# Side-chain swaps in a minibinder against a bacterial HD domain-containing protein

The surface covered by the binder lay mostly near the C-terminus of the target, a bacterial HD domain-containing protein. There, two helices presented hydrophobic side chains, the loop between them exposed its backbone, and an arginine ended the chain.

Target sequence: MTGLPEWAIVSDKRRAHIERVVALLHRWSEAMGVDAQTQTAWRDAGWWHDALRDADEASLRAFTGDLQRPVGLLHGPAAALRLEAHGETRGDVLEAIRWHTVGNRHWTQTGRALYMADFLEPGRAFMQADRAFLADRVPDAFDAVFRQVVRLRLEWTLREGKGLNPETVELWNVVR

Starting minibinder, 64 residues: DEEFEVYVVDYLGSSSERGEHVEIVIILEDGLILLKEVDRSEVDVDDEDAVRRAARAYIRRVRQ

Co-folded model of the target and the binder:
Amino acid sequence: MTGLPEWAIVSDKRRAHIERVVALLHRWSEAMGVDAQTQTAWRDAGWWHDALRDADEASLRAFTGDLQRPVGLLHGPAAALRLEAHGETRGDVLEAIRWHTVGNRHWTQTGRALYMADFLEPGRAFMQADRAFLADRVPDAFDAVFRQVVRLRLEWTLREGKGLNPETVELWNVVR
Amino acid sequence: DEEFEVYVVDYLGSSSERGEHVEIVIILEDGLILLKEVDRSEVDVDDEDAVRRAARAYIRRVRQ
């Protein structure tokens, strides 16, 4: 059994979020009948994606060497680098975690599954009925739900007048 | 000319560039999204016609 790494820096609230993400990924992987290696990759990506979510800004910038991007985009890259340093070699797991806040046009199913679970887990307050509906549809309509999640993330950002992350736009332009 | 939507949003560049640039988000009829950084000194971002002209110029460049 895996869980949070010993170097994780997460609050109780963040741990609860991670557990809900893992539960969704488990439910979907069971329903879809994915092989054991894929199921393990989804579980581990879920457990590890936010492992440094509550690390302070100075630590995140030191871990990544990134002095430019908003701090909210650094915990994925930081966790992926830390996992690599501790021997993780599964590229699908690393890339799912590295890019989970912005998306990646080259993701395998692991990255797409994590991205959806992170958005659709039931503990978030916004759009609960819509997100629950989409979460239930993932096993039968994986690609369609993924496209919808990318669209919703972009629409939310536009409504706030915020700039779009180029990675998210590139992903959308592939799946639209 | 192709129809499009355009939005003026915050520029996500370095924090040292705050206020000098904005980003225009261009959404084409087929859903394709184009991003173009514009300099406030070169495009009056409060002038809808100026923003739309900048967007059209960029669409033409990309479609070449």

Binder strands 1 and 2 and the loop after strand 1 covered target residues from Leu158 to Asn165. Strand 3 and the loop before it met target Val169, Trp172, Asn173 and Arg176. Each design was made from the running best and compared with it, and swaps were carried forward only where stated. All structures and binding effects here came from computation rather than measurement.

## Strand 3 and the binder's loops

The D30Y+G31V design ranked far worse than the start and could not be placed reliably on the target. Binder Asp30 had formed a salt bridge and a backbone hydrogen bond with target Arg176, while the Gly31 backbone had bonded to target Trp172. Losing the charge, crowding the glycine site, or both may have been responsible.

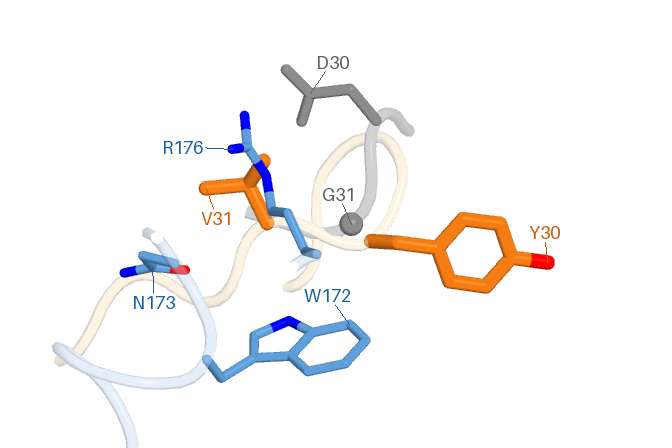
D30Y+G31V laid onto the earlier pose, with old side chains in gray, new ones in orange, and target Trp172, Asn173 and Arg176 in blue. The close-ups each come from a single predicted structure, whose polar contacts are dashed; the text follows the consensus of the predictions, so the two can differ.

I33L+L35I underperformed in silico. Binder Ile33 had rested against target Val169 and Trp172, with a backbone hydrogen bond to Asn173; leucine retained only Trp172 and added Leu164. Binder residue 35 now merely grazed Val169. Elsewhere, the Asp30 salt bridge disappeared, and binder Glu5 paired with target Arg151 near the like-charged Glu155, suggesting that altered branching had shifted the whole binder.

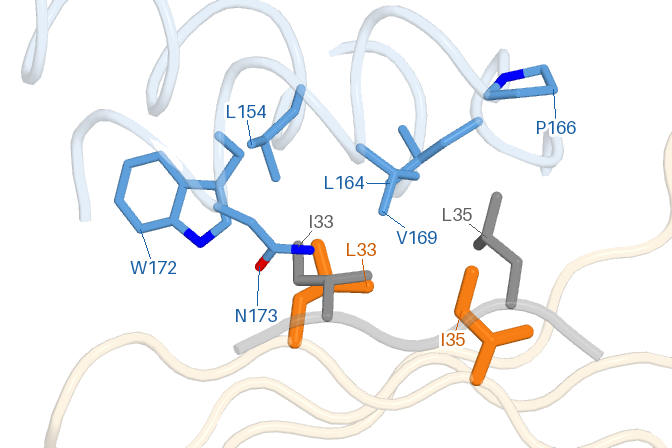
I33L+L35I beside target Leu164, Val169, Trp172 and Asn173.

L32G+I33L was computed to be strongly unfavorable and gave no dependable binding mode. Binder Leu32 had lain against target Asn173 and Arg176. Glycine removes such packing and tends to destabilize strands, although its effect could not be separated from that of I33L.

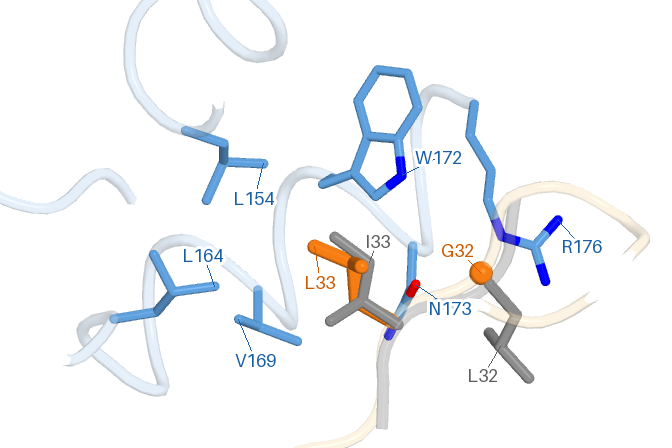
L32G+I33L with target Val169, Trp172, Asn173 and Arg176.

With L12H+I33N, the design ranked far worse, and its placement was uncertain. Binder Leu12 had covered target Gly163, Leu164 and Asn165, and Ile33 had occupied the hydrophobic patch at Val169 and Trp172. A polar asparagine would plausibly suit that patch poorly, but the histidine may also have contributed.

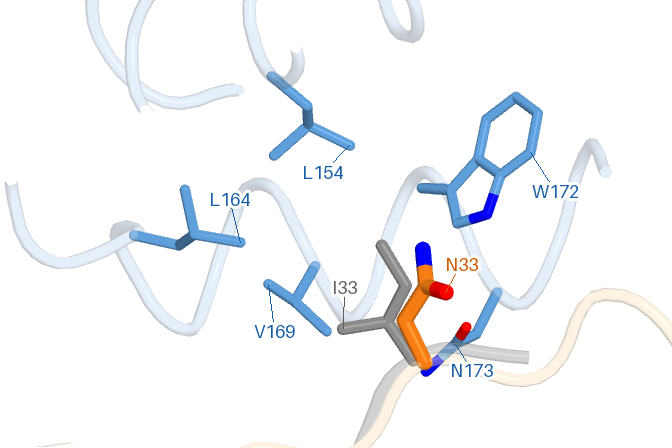
I33N superimposed on the earlier pose, near target Val169, Trp172 and Asn173.

L12E+L32F left the ranking essentially unchanged. Binder Glu12 had no persistent contact with the target, whereas Phe32 lay against target Asn173 and Arg176 as leucine had. Unless the swaps offset each other, the packing at position 12 appeared dispensable.

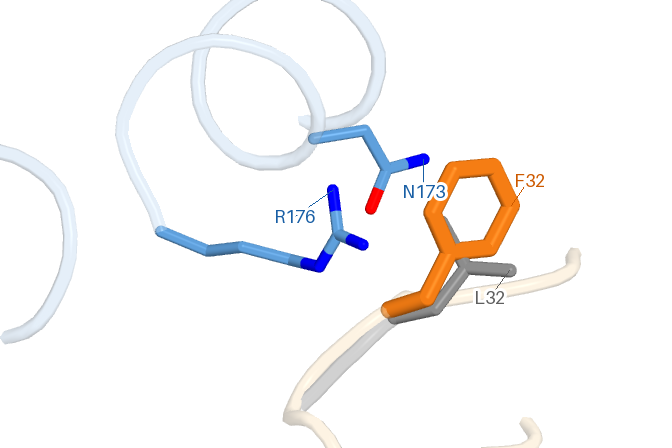
L32F next to target Asn173 and Arg176.

## Contacts around the target's loop and terminal arginine

D10E+V62L was computed to be about neutral. Binder Glu10 preserved the backbone-to-backbone hydrogen bond between Asp10 and target Gly161, and the longer residue also reached Lys162. Position 62, in the binder's second helix, made no lasting target contact with either side chain.

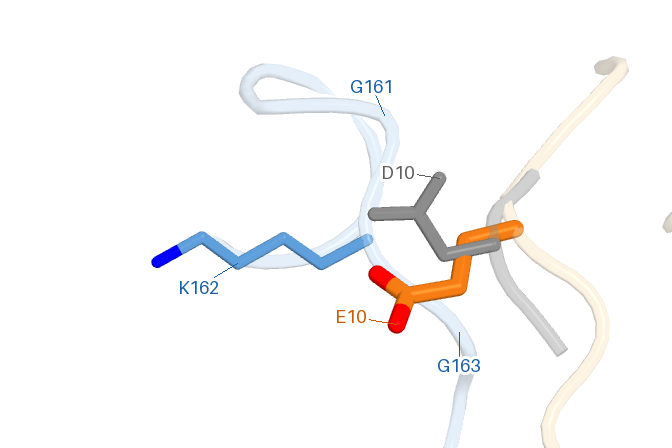
D10E beside target Gly161, Lys162 and Gly163.

D10E+L32K outperformed the start in silico and became the running best. Binder Glu10 again added contact with target Lys162, and Lys32 leaned on target Arg176 despite their like charges. Because D10E had brought no gain alongside V62L, the comparison pointed to Lys32 or to the combination, though the contacts did not explain why.

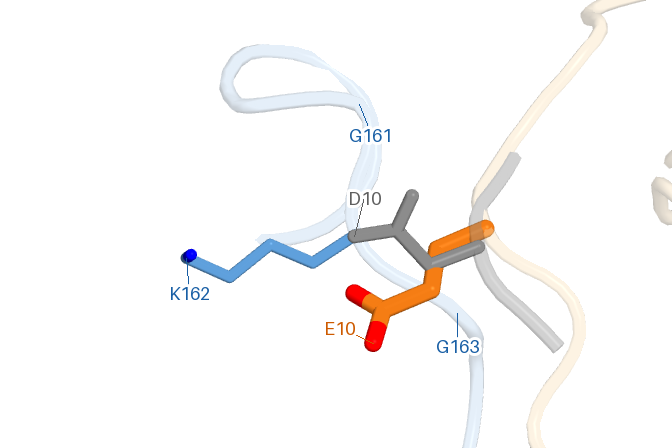
D10E, from the D10E+L32K design, with target Gly161, Lys162 and Gly163.

V25F+G31M ranked far below the running best, and no reliable complex emerged. Binder Val25 had fitted against target Leu158 and Leu164, and Gly31 had brought its backbone within bonding distance of Trp172. Both swaps added bulk where the chains were already close, making crowding a likely cause.

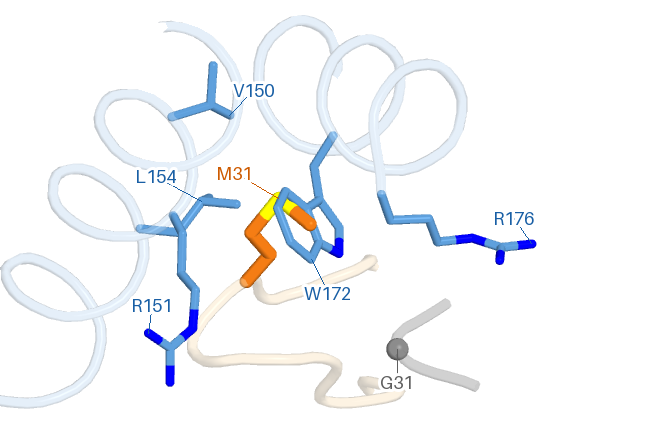
G31M laid onto the earlier pose, among target Val150, Arg151, Leu154, Trp172 and Arg176.

The E10Y+D30E design underperformed by a wide margin in silico. Binder Tyr10 gave up the contacts with target Gly161 and Lys162, and neighboring Val9 also left Gly161. Binder Glu30 kept its backbone hydrogen bond to target Arg176 but formed no salt bridge, so a negative charge alone apparently did not secure that pairing.

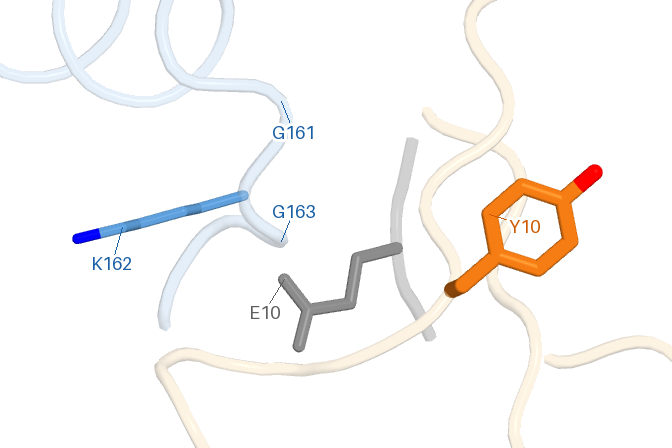
E10Y near target Gly161, Lys162 and Gly163.

E10D+D30N was computed to be highly unfavorable. The restored binder Asp10 only brushed the target loop, and Leu12 lost contact with target Gly163. Neutral Asn30 retained the backbone bond to target Arg176 without the salt bridge. Every replacement of Asp30 had thus accompanied a large decline, although always with another swap.

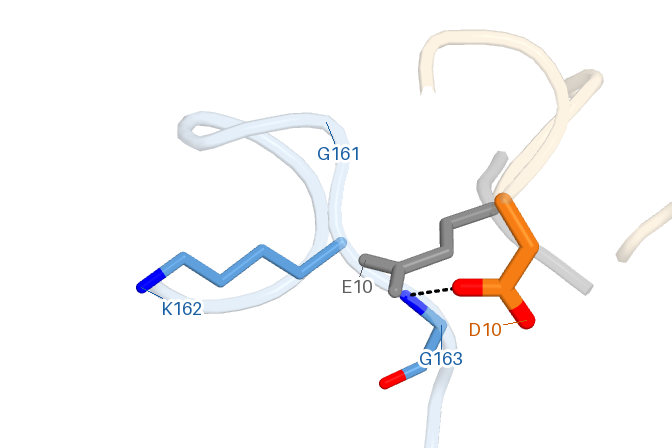
E10D alongside target Gly161, Lys162 and Gly163.

E10P+E17A ranked better, and both swaps were carried forward. Binder Pro10 stayed against target Lys162 but lost the hydrogen bond to Gly161, which Val9 also ceased to touch. Binder residue 17 had no stable target contact before or after, while Ser15 gained a hydrogen bond to target Gln68. Proline may have stiffened the loop, or alanine may have stabilized the first helix; neither was tested alone.

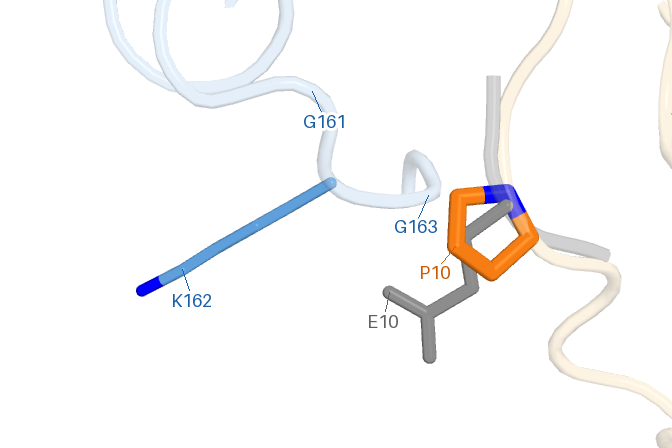
E10P with target Gly161, Lys162 and Gly163.

## The sheet face over Leu164 and its periphery

V9T+E23Q was computed to be favorable and gave the next running best. Binder Glu23 had scarcely reached target Leu164, whereas Gln23 formed a hydrogen bond to its backbone. An amide can donate such a bond, unlike a carboxylate, and is less costly to bury. Binder Thr9 kept contact with target Lys162 but not Gly163, Leu35 gained Leu164 and Pro166, and the Ser15 bond to Gln68 was lost. The new hydrogen bond and packing offered a plausible explanation, without isolating either swap.

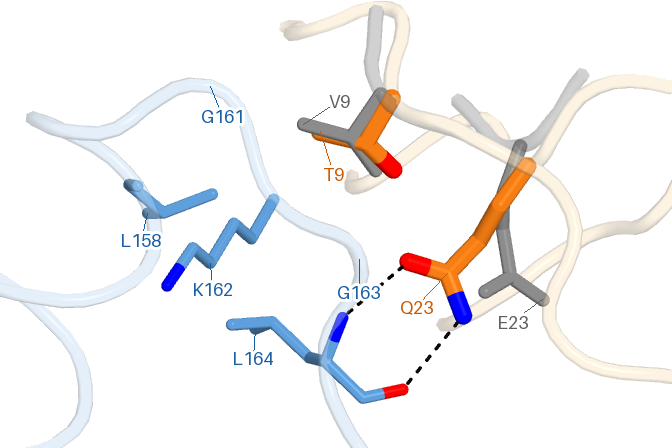
V9T+E23Q beside target Leu158, Lys162, Gly163 and Leu164.

After R18S+Q23W, the design ranked much worse. Binder Arg18 had only skimmed target Gln68 and Pro70, and neither new residue engaged the target consistently. Target Leu164 lost both the hydrogen bond from position 23 and its contact with binder Leu35, consistent with a useful role for the glutamine.

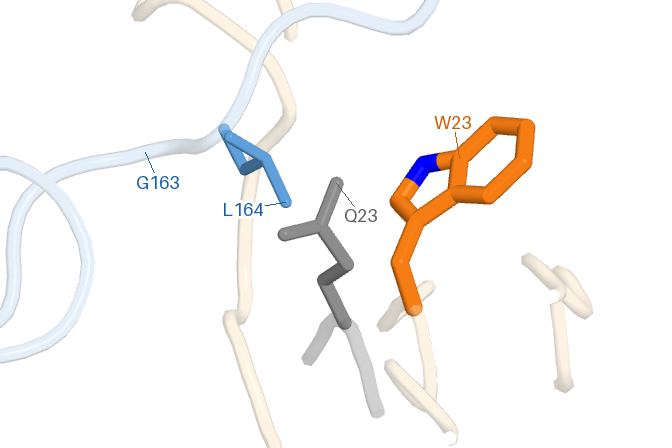
Q23W near target Gly163 and Leu164.

S14D+E42D ranked level with the running best. Binder position 14 remained in marginal contact with target Gln68, and position 42 had no sustained target contact. These loop sites probably contributed little to the interface.

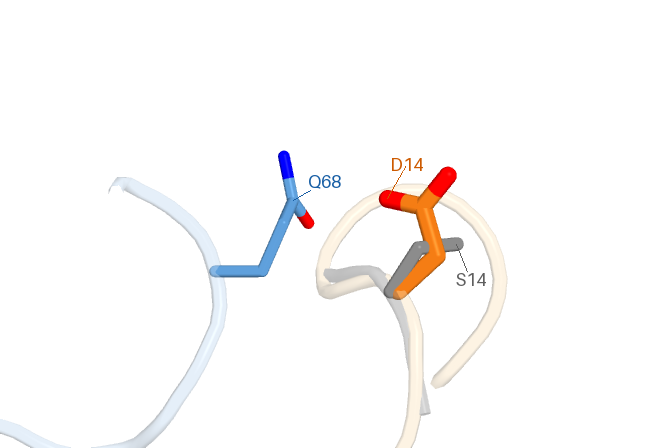
S14D next to target Gln68.

V25F+L35F greatly underperformed in silico, with no trustworthy placement on the target. Binder Val25 had contacted target Leu158 and Leu164, and Leu35 had covered Leu164, Pro166 and Val169. Aromatic rings may have been too large for this closely fitted face, in line with the earlier design containing V25F.

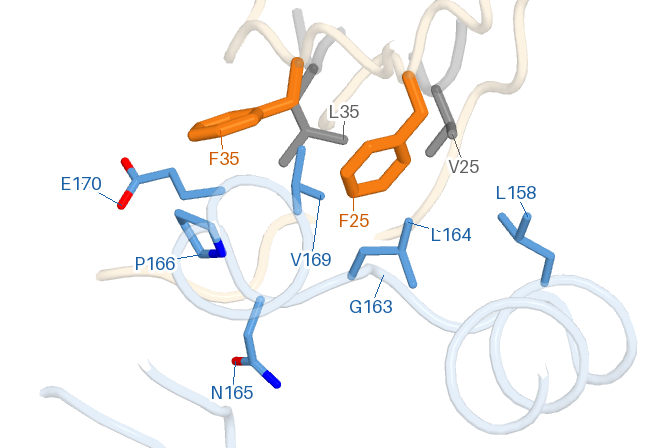
V25F+L35F among target Leu158, Leu164, Pro166 and Val169.

V25I+I33L ranked worse than the running best. Binder Ile25 retained target Leu164 but lost Leu158, which binder Tyr7 also left. At binder position 33, leucine exchanged Leu164 for Leu154 while keeping Val169, Trp172 and the backbone bond to Asn173. Uncovering Leu158 may have mattered, although every design containing I33L had fallen behind.

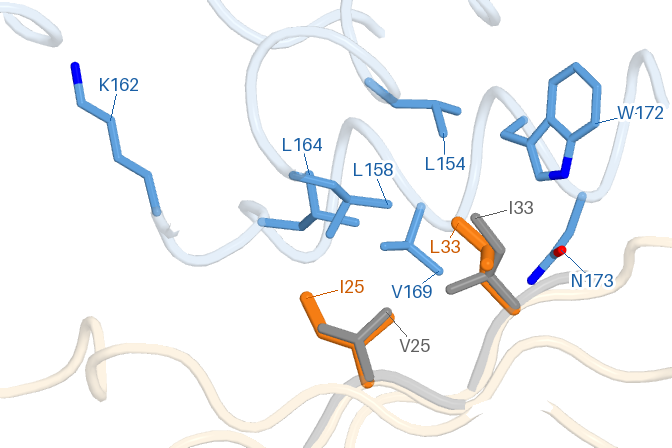
V25I+I33L with target Leu154, Leu158, Leu164, Val169 and Trp172.

## The interface as a whole

The best design overall carried V9T+D10P+E17A+E23Q+L32K. It ranked far better than the start, and its interface was predicted with confidence.

Final sequence: DEEFEVYVTPYLGSSSARGEHVQIVIILEDGKILLKEVDRSEVDVDDEDAVRRAARAYIRRVRQ

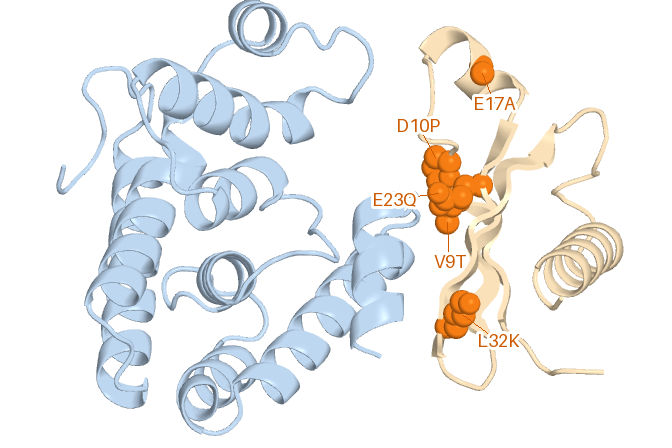
The final complex, with the target in pale blue, the binder in pale orange, and side chains that differ from the start as orange spheres.

The predictions favored a sheet face of modestly sized aliphatic side chains: binder Val25 against target Leu158 and Leu164, Ile33 against Leu164, Val169 and Trp172, and Leu35 against Leu164, Pro166 and Val169. Binder Tyr7 helped cover Leu158. Around this core, the preferred polar contacts ran from binder Gln23 to the target's Leu164 backbone, from Asp30 to Arg176, and from the backbones of Gly31 and Ile33 to Trp172 and Asn173, respectively.

The edges allowed more variety. The best design placed binder Thr9 and Pro10 against target Lys162, and Lys32 against Asn173 and Arg176, while binder position 12 appeared tolerant of glutamate. Since all swaps came in pairs, preferences at single positions remained inferences. Within that limit, the predictions argued against replacing binder Asp30 or Gly31, placing aromatic rings at positions 10, 23, 25 or 35, introducing glycine at 32 or asparagine at 33, and reshaping the aliphatic core even by conservative swaps.